# Fitting a nanobody to the ribosome maturation factor RimP

A leucine projects from a helix of RimP from Intrasporangiaceae, offering a hydrophobic foothold right beside a charged aspartate. This protein was the target for a nanobody that was altered one mutant at a time, each mutant being built from and compared with the best design so far, the incumbent. Nothing was measured at the bench: all structures and effects on binding were computed.

Target sequence: MGSDQDILEQVSDALGDDFTVAAVAVTPAGKRRVARITVERPVADPVGDTPVEPLTLDEIADATRLVSDALDASDVMGSQPYTLEVSTPGTDRPLTEPMHFRRTVGRLVEVTLRGSAADGLAPQGAKGDGTQVTGRVLATTADGVDLHVKGTKRSAPHTQHIPFAEISKGVAQVEFTRPDTTPAPGETED

Starting nanobody: DVQLVESGGGLVQPGGSLRLSCAASGFTFGIDIMGWFRQAPGKEREFIGAILVDRGVAFYAVSVKGRFTISRDNSKNTLYLQMNSLRPEDTAVYYCAAVGKKGKDDPDRLYYWGQGTLVTVSS

Computed backbone of the complex, before any changes:
């Protein structure tokens, strides 16, 4: 636990303003350890309404080089062998902080509400009766997240604001609908 | 000339495993990144994961985390993809890719592709 925090500090220092460390985990794998470092695009303001683009292959490679060099140059991993793995956050990361929600602008998320707050915030279109709300993140504000909740046969589509204080966690959802694969701009159909 | 040759594809039942190989040759300045992509029928090519050759560090797409493992044998200049817990949606042509050691802004920074190897996951 303290070792993970020390690694986080070293890696964060090396990544500077170019990347943000989302998670550090060191786990045993036989006689070796695996250090898993999760990185993401830096975002300065937890308030916003513009999407955050995922890191590209080259950006993840650059972050990986910085992390590798930092860990090689320091004593933080000690003398035991380890394997380094770098990744970006997946859809399985719980969204538990305002900045986590900020990064989901434009994406579909499922928000789990705290106990008694669920009764007041599970209106029309809520997924999971009384405890979960699913919607597309329109924006984050200083005190919460604005969702566009799709309509159902029982409720109309609407915008729902959920204060962060009333959120237990969120999870970004996998979306199976893809945009039309129409030819790139400038292509002509006969 | 640069060549990437994939092998190890085939038919496997759901829940099964396969190990793909990609042999690289012809890189006079060395290889910066090697990786795996796949393309299912009617879908766009999808990134699976890659390895930084000089550091031996791998990175992965979220969709395959925990089921697929990338490794490389420097002595054989061969990239591997170990695929476990295979599902029908993993059916695709799997492509090896590599990027040569040129700067990111170098106009000669080229991505090289193998011919692909078919993986079919079906009962």

Residues are numbered sequentially along each chain, not by an antibody scheme.

In the starting model, binder Phe47, Phe59 and Tyr111 gathered around that leucine, target Leu57. Binder Ile33, Leu52 and Val57 covered target Ala61 and Thr64, and binder Ala58 formed a backbone hydrogen bond with target Val86 in a nearby strand. Binder Arg109, Asp32 and Arg55 made salt bridges to target Asp58, Arg65 and Asp69, respectively.

## Mutant 1: R55K + F59L + R109G

One would expect the R55K + F59L + R109G mutant to bind much more weakly than the starting design. Binder Arg55 and Arg109 had paired with target aspartates, while binder Phe59 had lain against target Leu57, Ile60, Ala61 and Val86. Glycine removed a charge and leucine offered less surface, but the mutant could not be placed reliably, and no single change could be blamed.

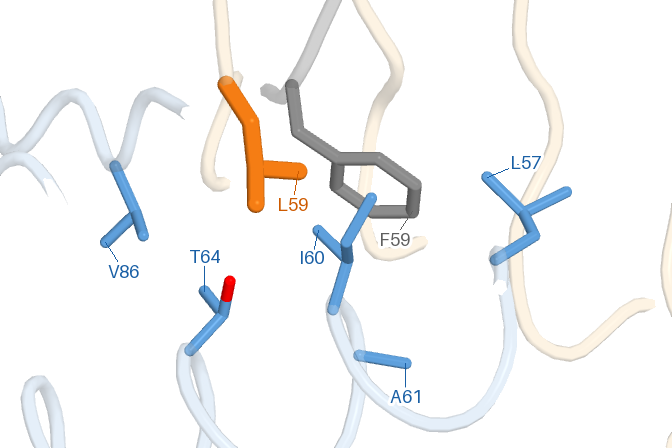
F59L, with the old side chain in gray, the new one in orange, and target Leu57, Ile60, Ala61, Thor64 and Val86 in blue. The close-ups each come from a single predicted structure, whose polar contacts are dashed; the description keeps to bonds found in a majority of the models.

## Mutant 2: D32S + V57P + F59V + Y111N

With D32S + V57P + F59V + Y111N, the complex was predicted to form far less readily. Serine could not reproduce the salt bridge to target Arg65, and proline may have strained the CDR2 backbone beside target Thr64 and Leu84. Both aromatic replacements also offered less cover for target Leu57. Without a dependable structure, these remained conjectures.

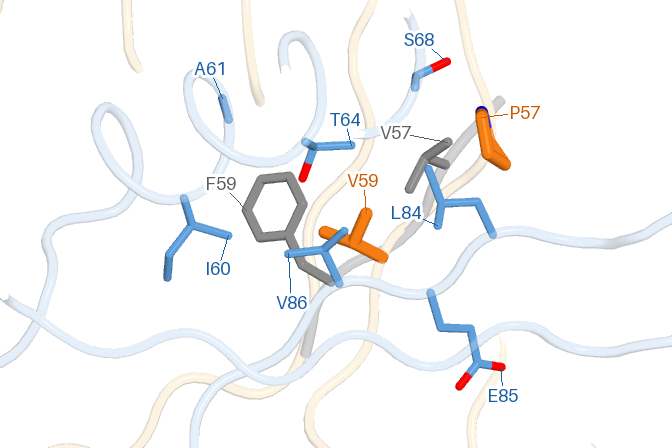
F59V and V57P near target Ile60, Thr64, Leu84 and Val86.

## Mutant 3: R109K

The R109K mutant's predicted grip was tighter than before, and it became the incumbent. The CDR3 lysine kept the salt bridge to target Asp58 and also packed against that residue. The nanobody shifted: its Asp54 paired with target Arg65, and its Phe59 left target Leu57 and Ala61 for Val39 and Ser87. A slimmer cation may have allowed better seating across the interface.

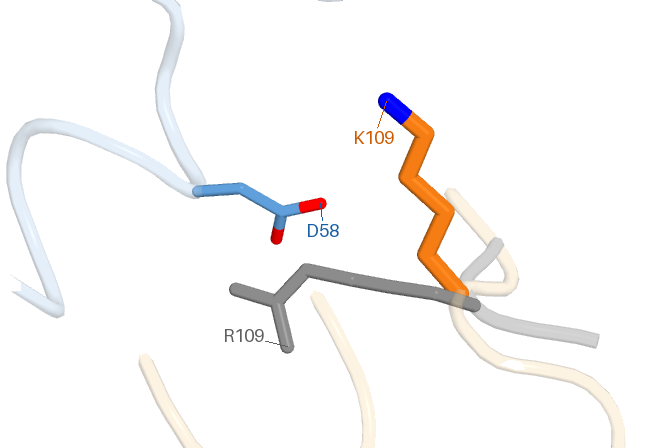
R109K beside target Asp58, with the old binder laid onto the new pose.

## Mutant 4: I33V + V57I + Y111D

One would expect I33V + V57I + Y111D to weaken binding greatly relative to the incumbent. Binder Val33 no longer reached target Ile60, and binder Ile57 only grazed target Thr64 and Leu84. In CDR3, Tyr111 had hydrogen-bonded to target Asp58, whereas the new aspartate hardly met it. Repulsion between the carboxylates was a plausible contributor.

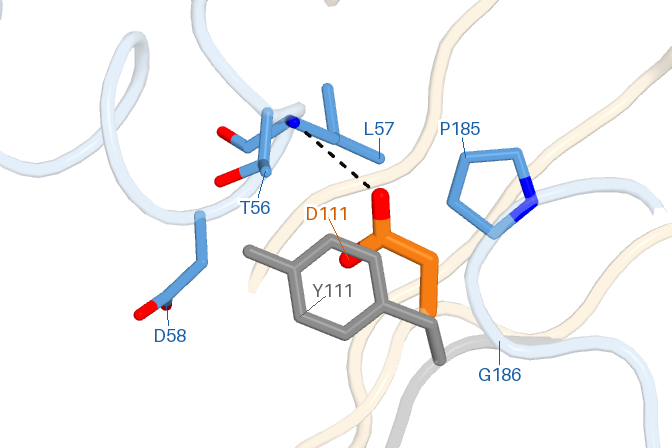
Y111D near target Thr56, Leu57 and Asp58, with the old binder laid onto the new pose.

## Mutant 5: I33V + A58R + G100A + Y111Q

After I33V + A58R + G100A + Y111Q, the modelled complex formed much less readily. Binder Ala58 had bonded to the target strand and binder Tyr111 to target Asp58, while binder Gly100 had no lasting partner. Arginine might have crowded the strand, or alanine restricted CDR3, but no trustworthy arrangement emerged to distinguish these possibilities.

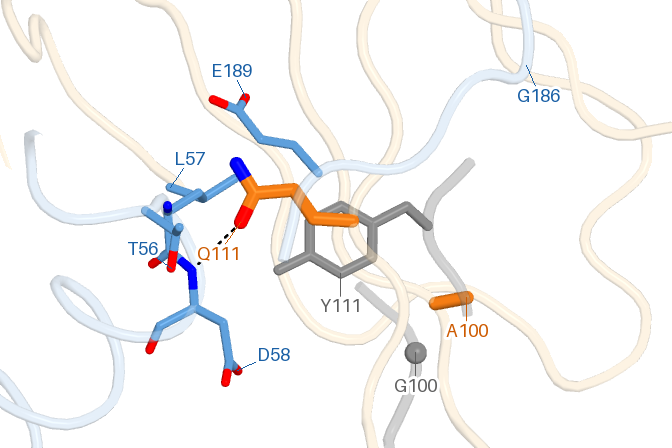
Y111Q and G100A with target Thr56, Leu57 and Asp58.

## Mutant 6: R55T

The computed grip of the R55T mutant was far looser than before, and its position on the target was uncertain. In CDR2, Arg55 had rested against target Arg65 despite their like charges, while pairing with target Asp69. Threonine is short and neutral, so the result suggested that reaching the aspartate mattered more than relieving the repulsion.

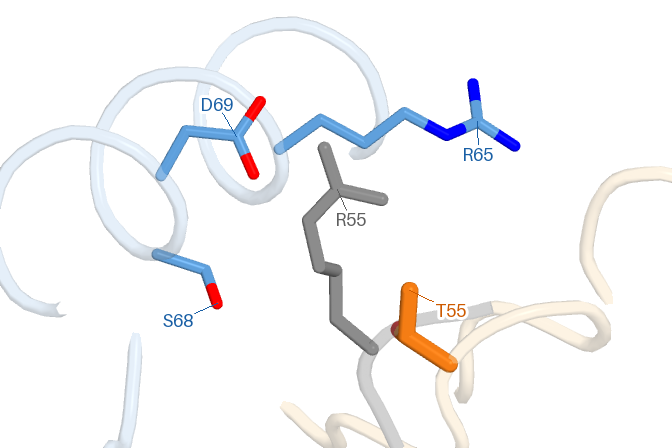
R55T near target Arg65, Ser68 and Asp69.

## Mutant 7: Y111F

One would expect the Y111F mutant to bind far more weakly than the incumbent. Without its hydroxyl, the ring lost its hydrogen bond to target Asp58 and lay against target Leu57 instead. The binder moved, separating its Phe47 from target Ile60 and its Asp54 from target Arg65. The polar tip apparently helped hold this incumbent in register.

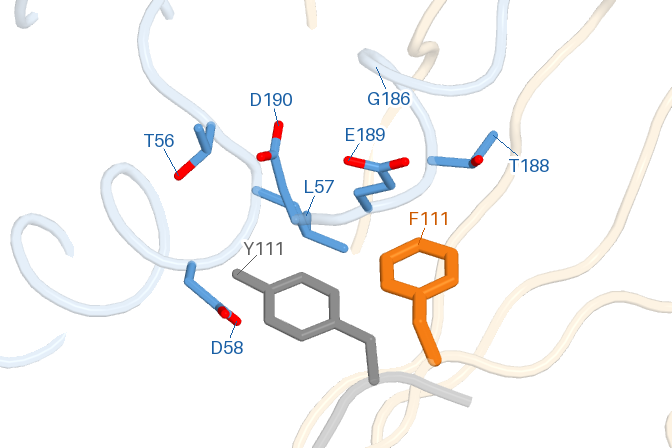
Y111F with target Leu57, Asp58 and Glu189.

## Mutant 8: I33V + V57I + D105Y + Y111M

With I33V + V57I + D105Y + Y111M, the complex was expected to form much less readily. Like phenylalanine, binder Met111 touched target Leu57 without replacing the hydrogen bond to target Asp58. Binder Tyr105 found no steady partner, binder Ile57 made only glancing contact, and binder Ala58 lost its bond to target Val86. The missing hydrogen bonds offered a possible explanation.

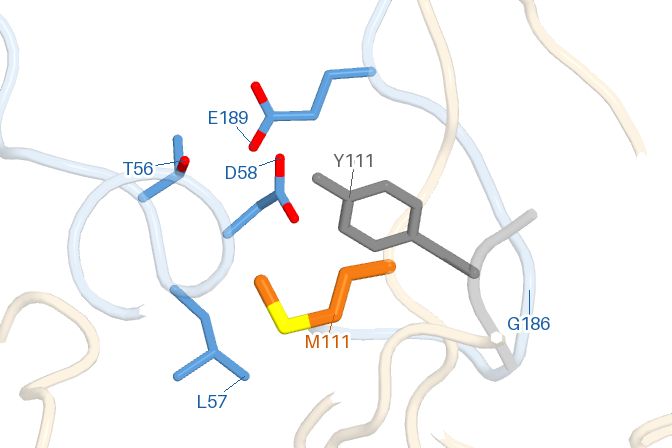
Y111M near target Thr56, Leu57 and Asp58.

## Mutant 9: K104R

The K104R mutant's predicted grip was about the same as before, so the incumbent stayed. Neither side chain at this CDR3 position engaged the target consistently, which probably explained the tolerance. Binder Lys109 lost its packing against target Asp58 at no evident cost.

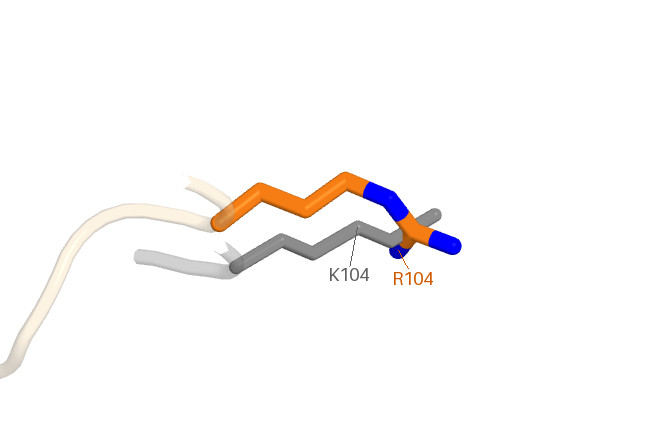
K104R, with no target residue close enough to be drawn.

## Mutant 10: I33V + V57I + F59V

One would expect the I33V + V57I + F59V mutant to bind more tightly, and it replaced the incumbent. Binder Phe59 had spread across target Val39, Ile60 and Val86 through Thr88; valine fitted compactly among target Ile60, Thr64 and Val86. Binder Val33 retained target Leu57 and Ala61, and binder Ile57 rested on target Thr64. Although binder Ala58 lost its backbone bond, binder Val62 gained one to target Thr88.

I33V and V57I had also appeared in mutants 4 and 8, but alongside replacements of binder Tyr111. Keeping that tyrosine, shrinking Phe59, or both could have made the difference.

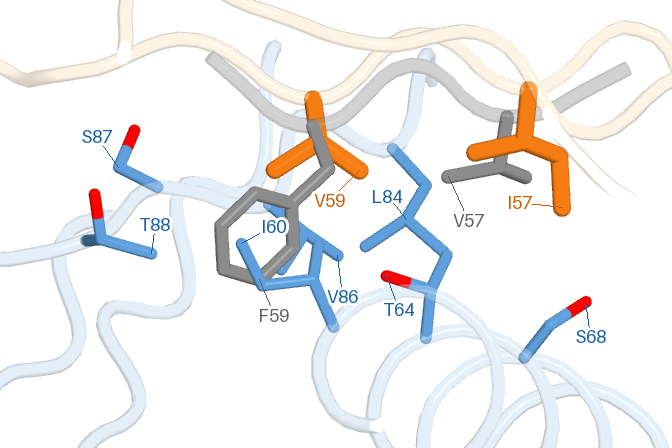
F59V and V57I among target Ile60, Thr64, Leu84, Val86 and Thr88.

## Mutant 11: A97Y

Once the binder carried A97Y, its complex was predicted to form far less readily, with no well-defined geometry. Ala97, at the base of CDR3, had just brushed target Leu57. There was probably too little room for an aromatic ring, either against the target or within the nanobody.

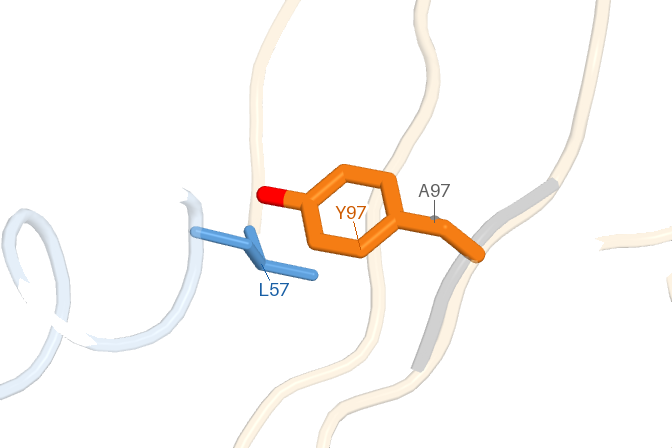
A97Y beside target Leu57, with the mutant laid onto the earlier design's pose.

## Mutant 12: V33Y + D54Q + R55E + I57N

The modelled grip of V33Y + D54Q + R55E + I57N was much looser than before, and no convincing placement was found. Glutamine removed the charge that had paired with target Arg65, and glutamate reversed the one facing target Asp69. Tyrosine added bulk near target Leu57 and Ala61, while asparagine replaced a nonpolar neighbour of target Thr64. Any of these could have contributed.

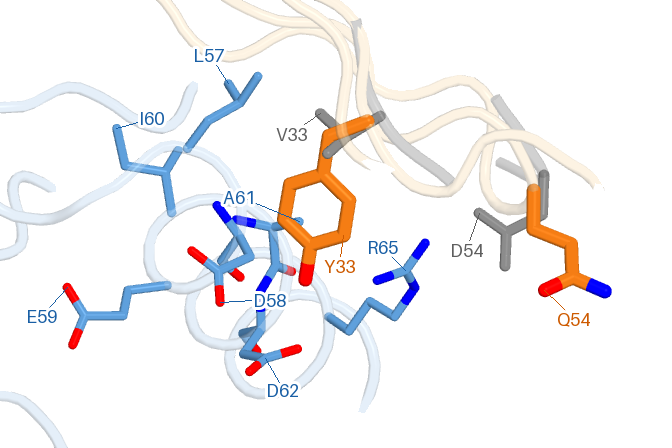
V33Y and D54Q near target Leu57, Ala61 and Arg65, with the mutant laid onto the earlier design's pose.

## Mutant 13: A50G

One would expect the A50G mutant to bind about as tightly as the incumbent, which was retained. The CDR2 alanine had only skimmed target Leu57, and glycine made no persistent contact. The methyl group seemed to contribute little.

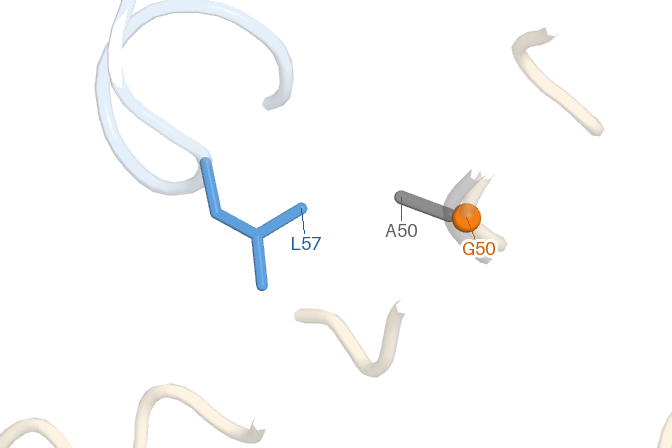
A50G near target Leu57.

## Mutant 14: R55K + A58P + V99I + Y111Q

With R55K + A58P + V99I + Y111Q, the complex was computed to form more readily, giving a new incumbent. Binder Lys55 kept the salt bridge to target Asp69 but lay against target Ser68, away from the like charge of Arg65. Binder Pro58 restored the backbone bond to target Val86, perhaps by holding its own carbonyl in place. Binder Ile99 covered target Leu57 and Asp58 as valine had, and binder Lys109 regained its bridge to that aspartate.

Binder Gln111 kept contact with target Leu57 while giving up Glu189. The tyrosine it replaced had no longer been hydrogen-bonded to target Asp58, which may have made it dispensable. R55K and Y111Q had both occurred in rejected mutants, showing that a poor combination need not condemn each member. Equally, none could take sole credit here.

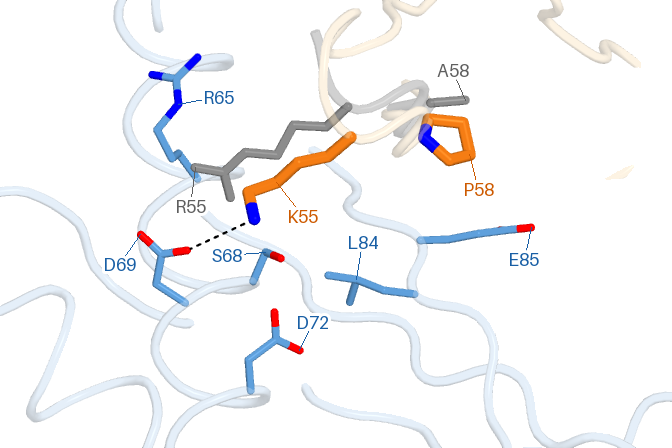
R55K and A58P near target Arg65, Ser68, Asp69 and Leu84.

## Mutant 15: D32W + V33W + K109R + Q111V

The predicted grip of D32W + V33W + K109R + Q111V was far looser than before, with no reliable bound structure. Adjacent tryptophans in CDR1 may have overfilled the space against the target helix, and one removed the salt bridge to target Arg65. K109R also undid the change favored in mutant 3.

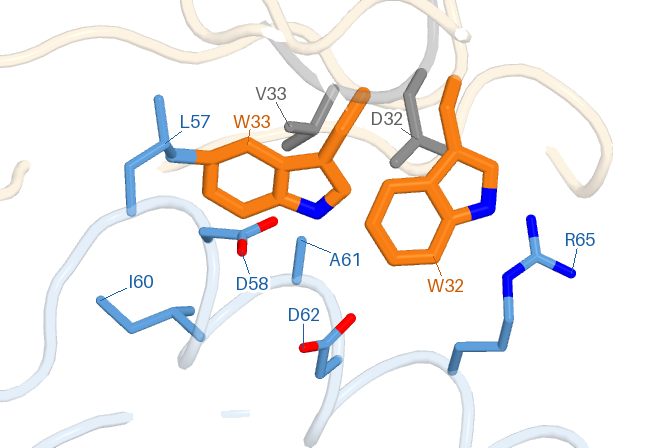
V33W and D32W beside target Leu57, Asp58, Ala61 and Arg65.

## Mutant 16: D32Y

One would expect the D32Y mutant to bind roughly as tightly as the incumbent, and the change was not kept. Binder Asp32 had paired with target Arg65 but sat near the like charge of target Asp58. Tyrosine instead packed against target Ala61 and hydrogen-bonded to target Asp62, while binder Lys55 came near target Arg65. The gains and losses appeared to cancel.

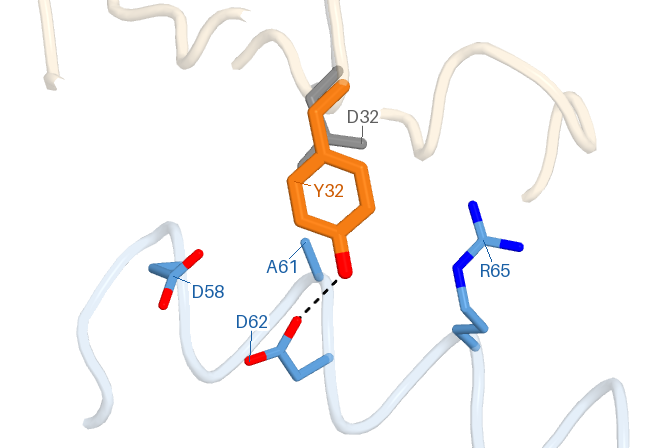
D32Y among target Asp58, Ala61, Asp62 and Arg65.

## The resulting design and what RimP wants

Mutant 14 was the best design overall, predicted to bind far better than the start. It carried I33V + R55K + V57I + A58P + F59V + V99I + R109K + Y111Q.

Final sequence: DVQLVESGGGLVQPGGSLRLSCAASGFTFGIDVMGWFRQAPGKEREFIGAILVDKGIPVYAVSVKGRFTISRDNSKNTLYLQMNSLRPEDTAVYYCAAIGKKGKDDPDKLQYWGQGTLVTVSS

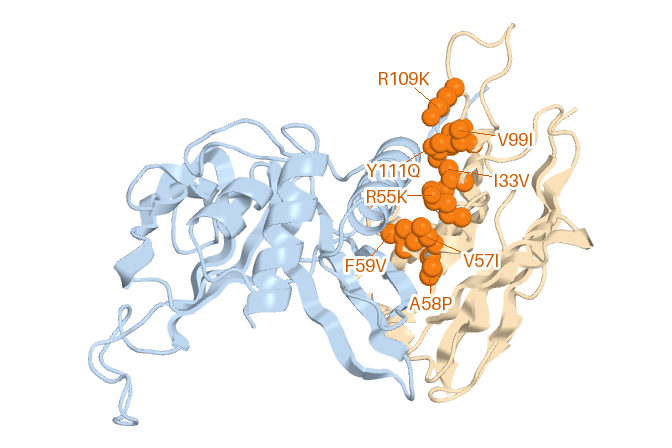
The final complex, with the target in pale blue, the binder in pale orange and the side chains that differ from the start as orange spheres.

The predictions favored a hydrophobic centre with aliphatic side chains at binder positions 33, 52, 57, 59 and 99, supported by framework Phe37 and Phe47. Together these covered target Leu57, Ile60, Ala61, Thr64, Leu84 and Val86. Alongside them, binder Pro58, Tyr60 and Val62 made backbone hydrogen bonds to the target strand at Val86 and Thr88.

At the edges, the models favored positive side chains at binder positions 55 and 109, both lysine in the best design, to meet target Asp69 and Asp58. Binder position 111 did best with a neutral polar residue, tyrosine or glutamine depending on context, while positions 32, 50 and 104 each tolerated a substitution. The clearest things to avoid in the binder were a short neutral residue at 55, a large ring at 97, and removal of the hydroxyl at 111 while it bonded to target Asp58. Aromatics at 33 and acids at 55 or 111 also looked unfavorable, though they were tried only in combinations.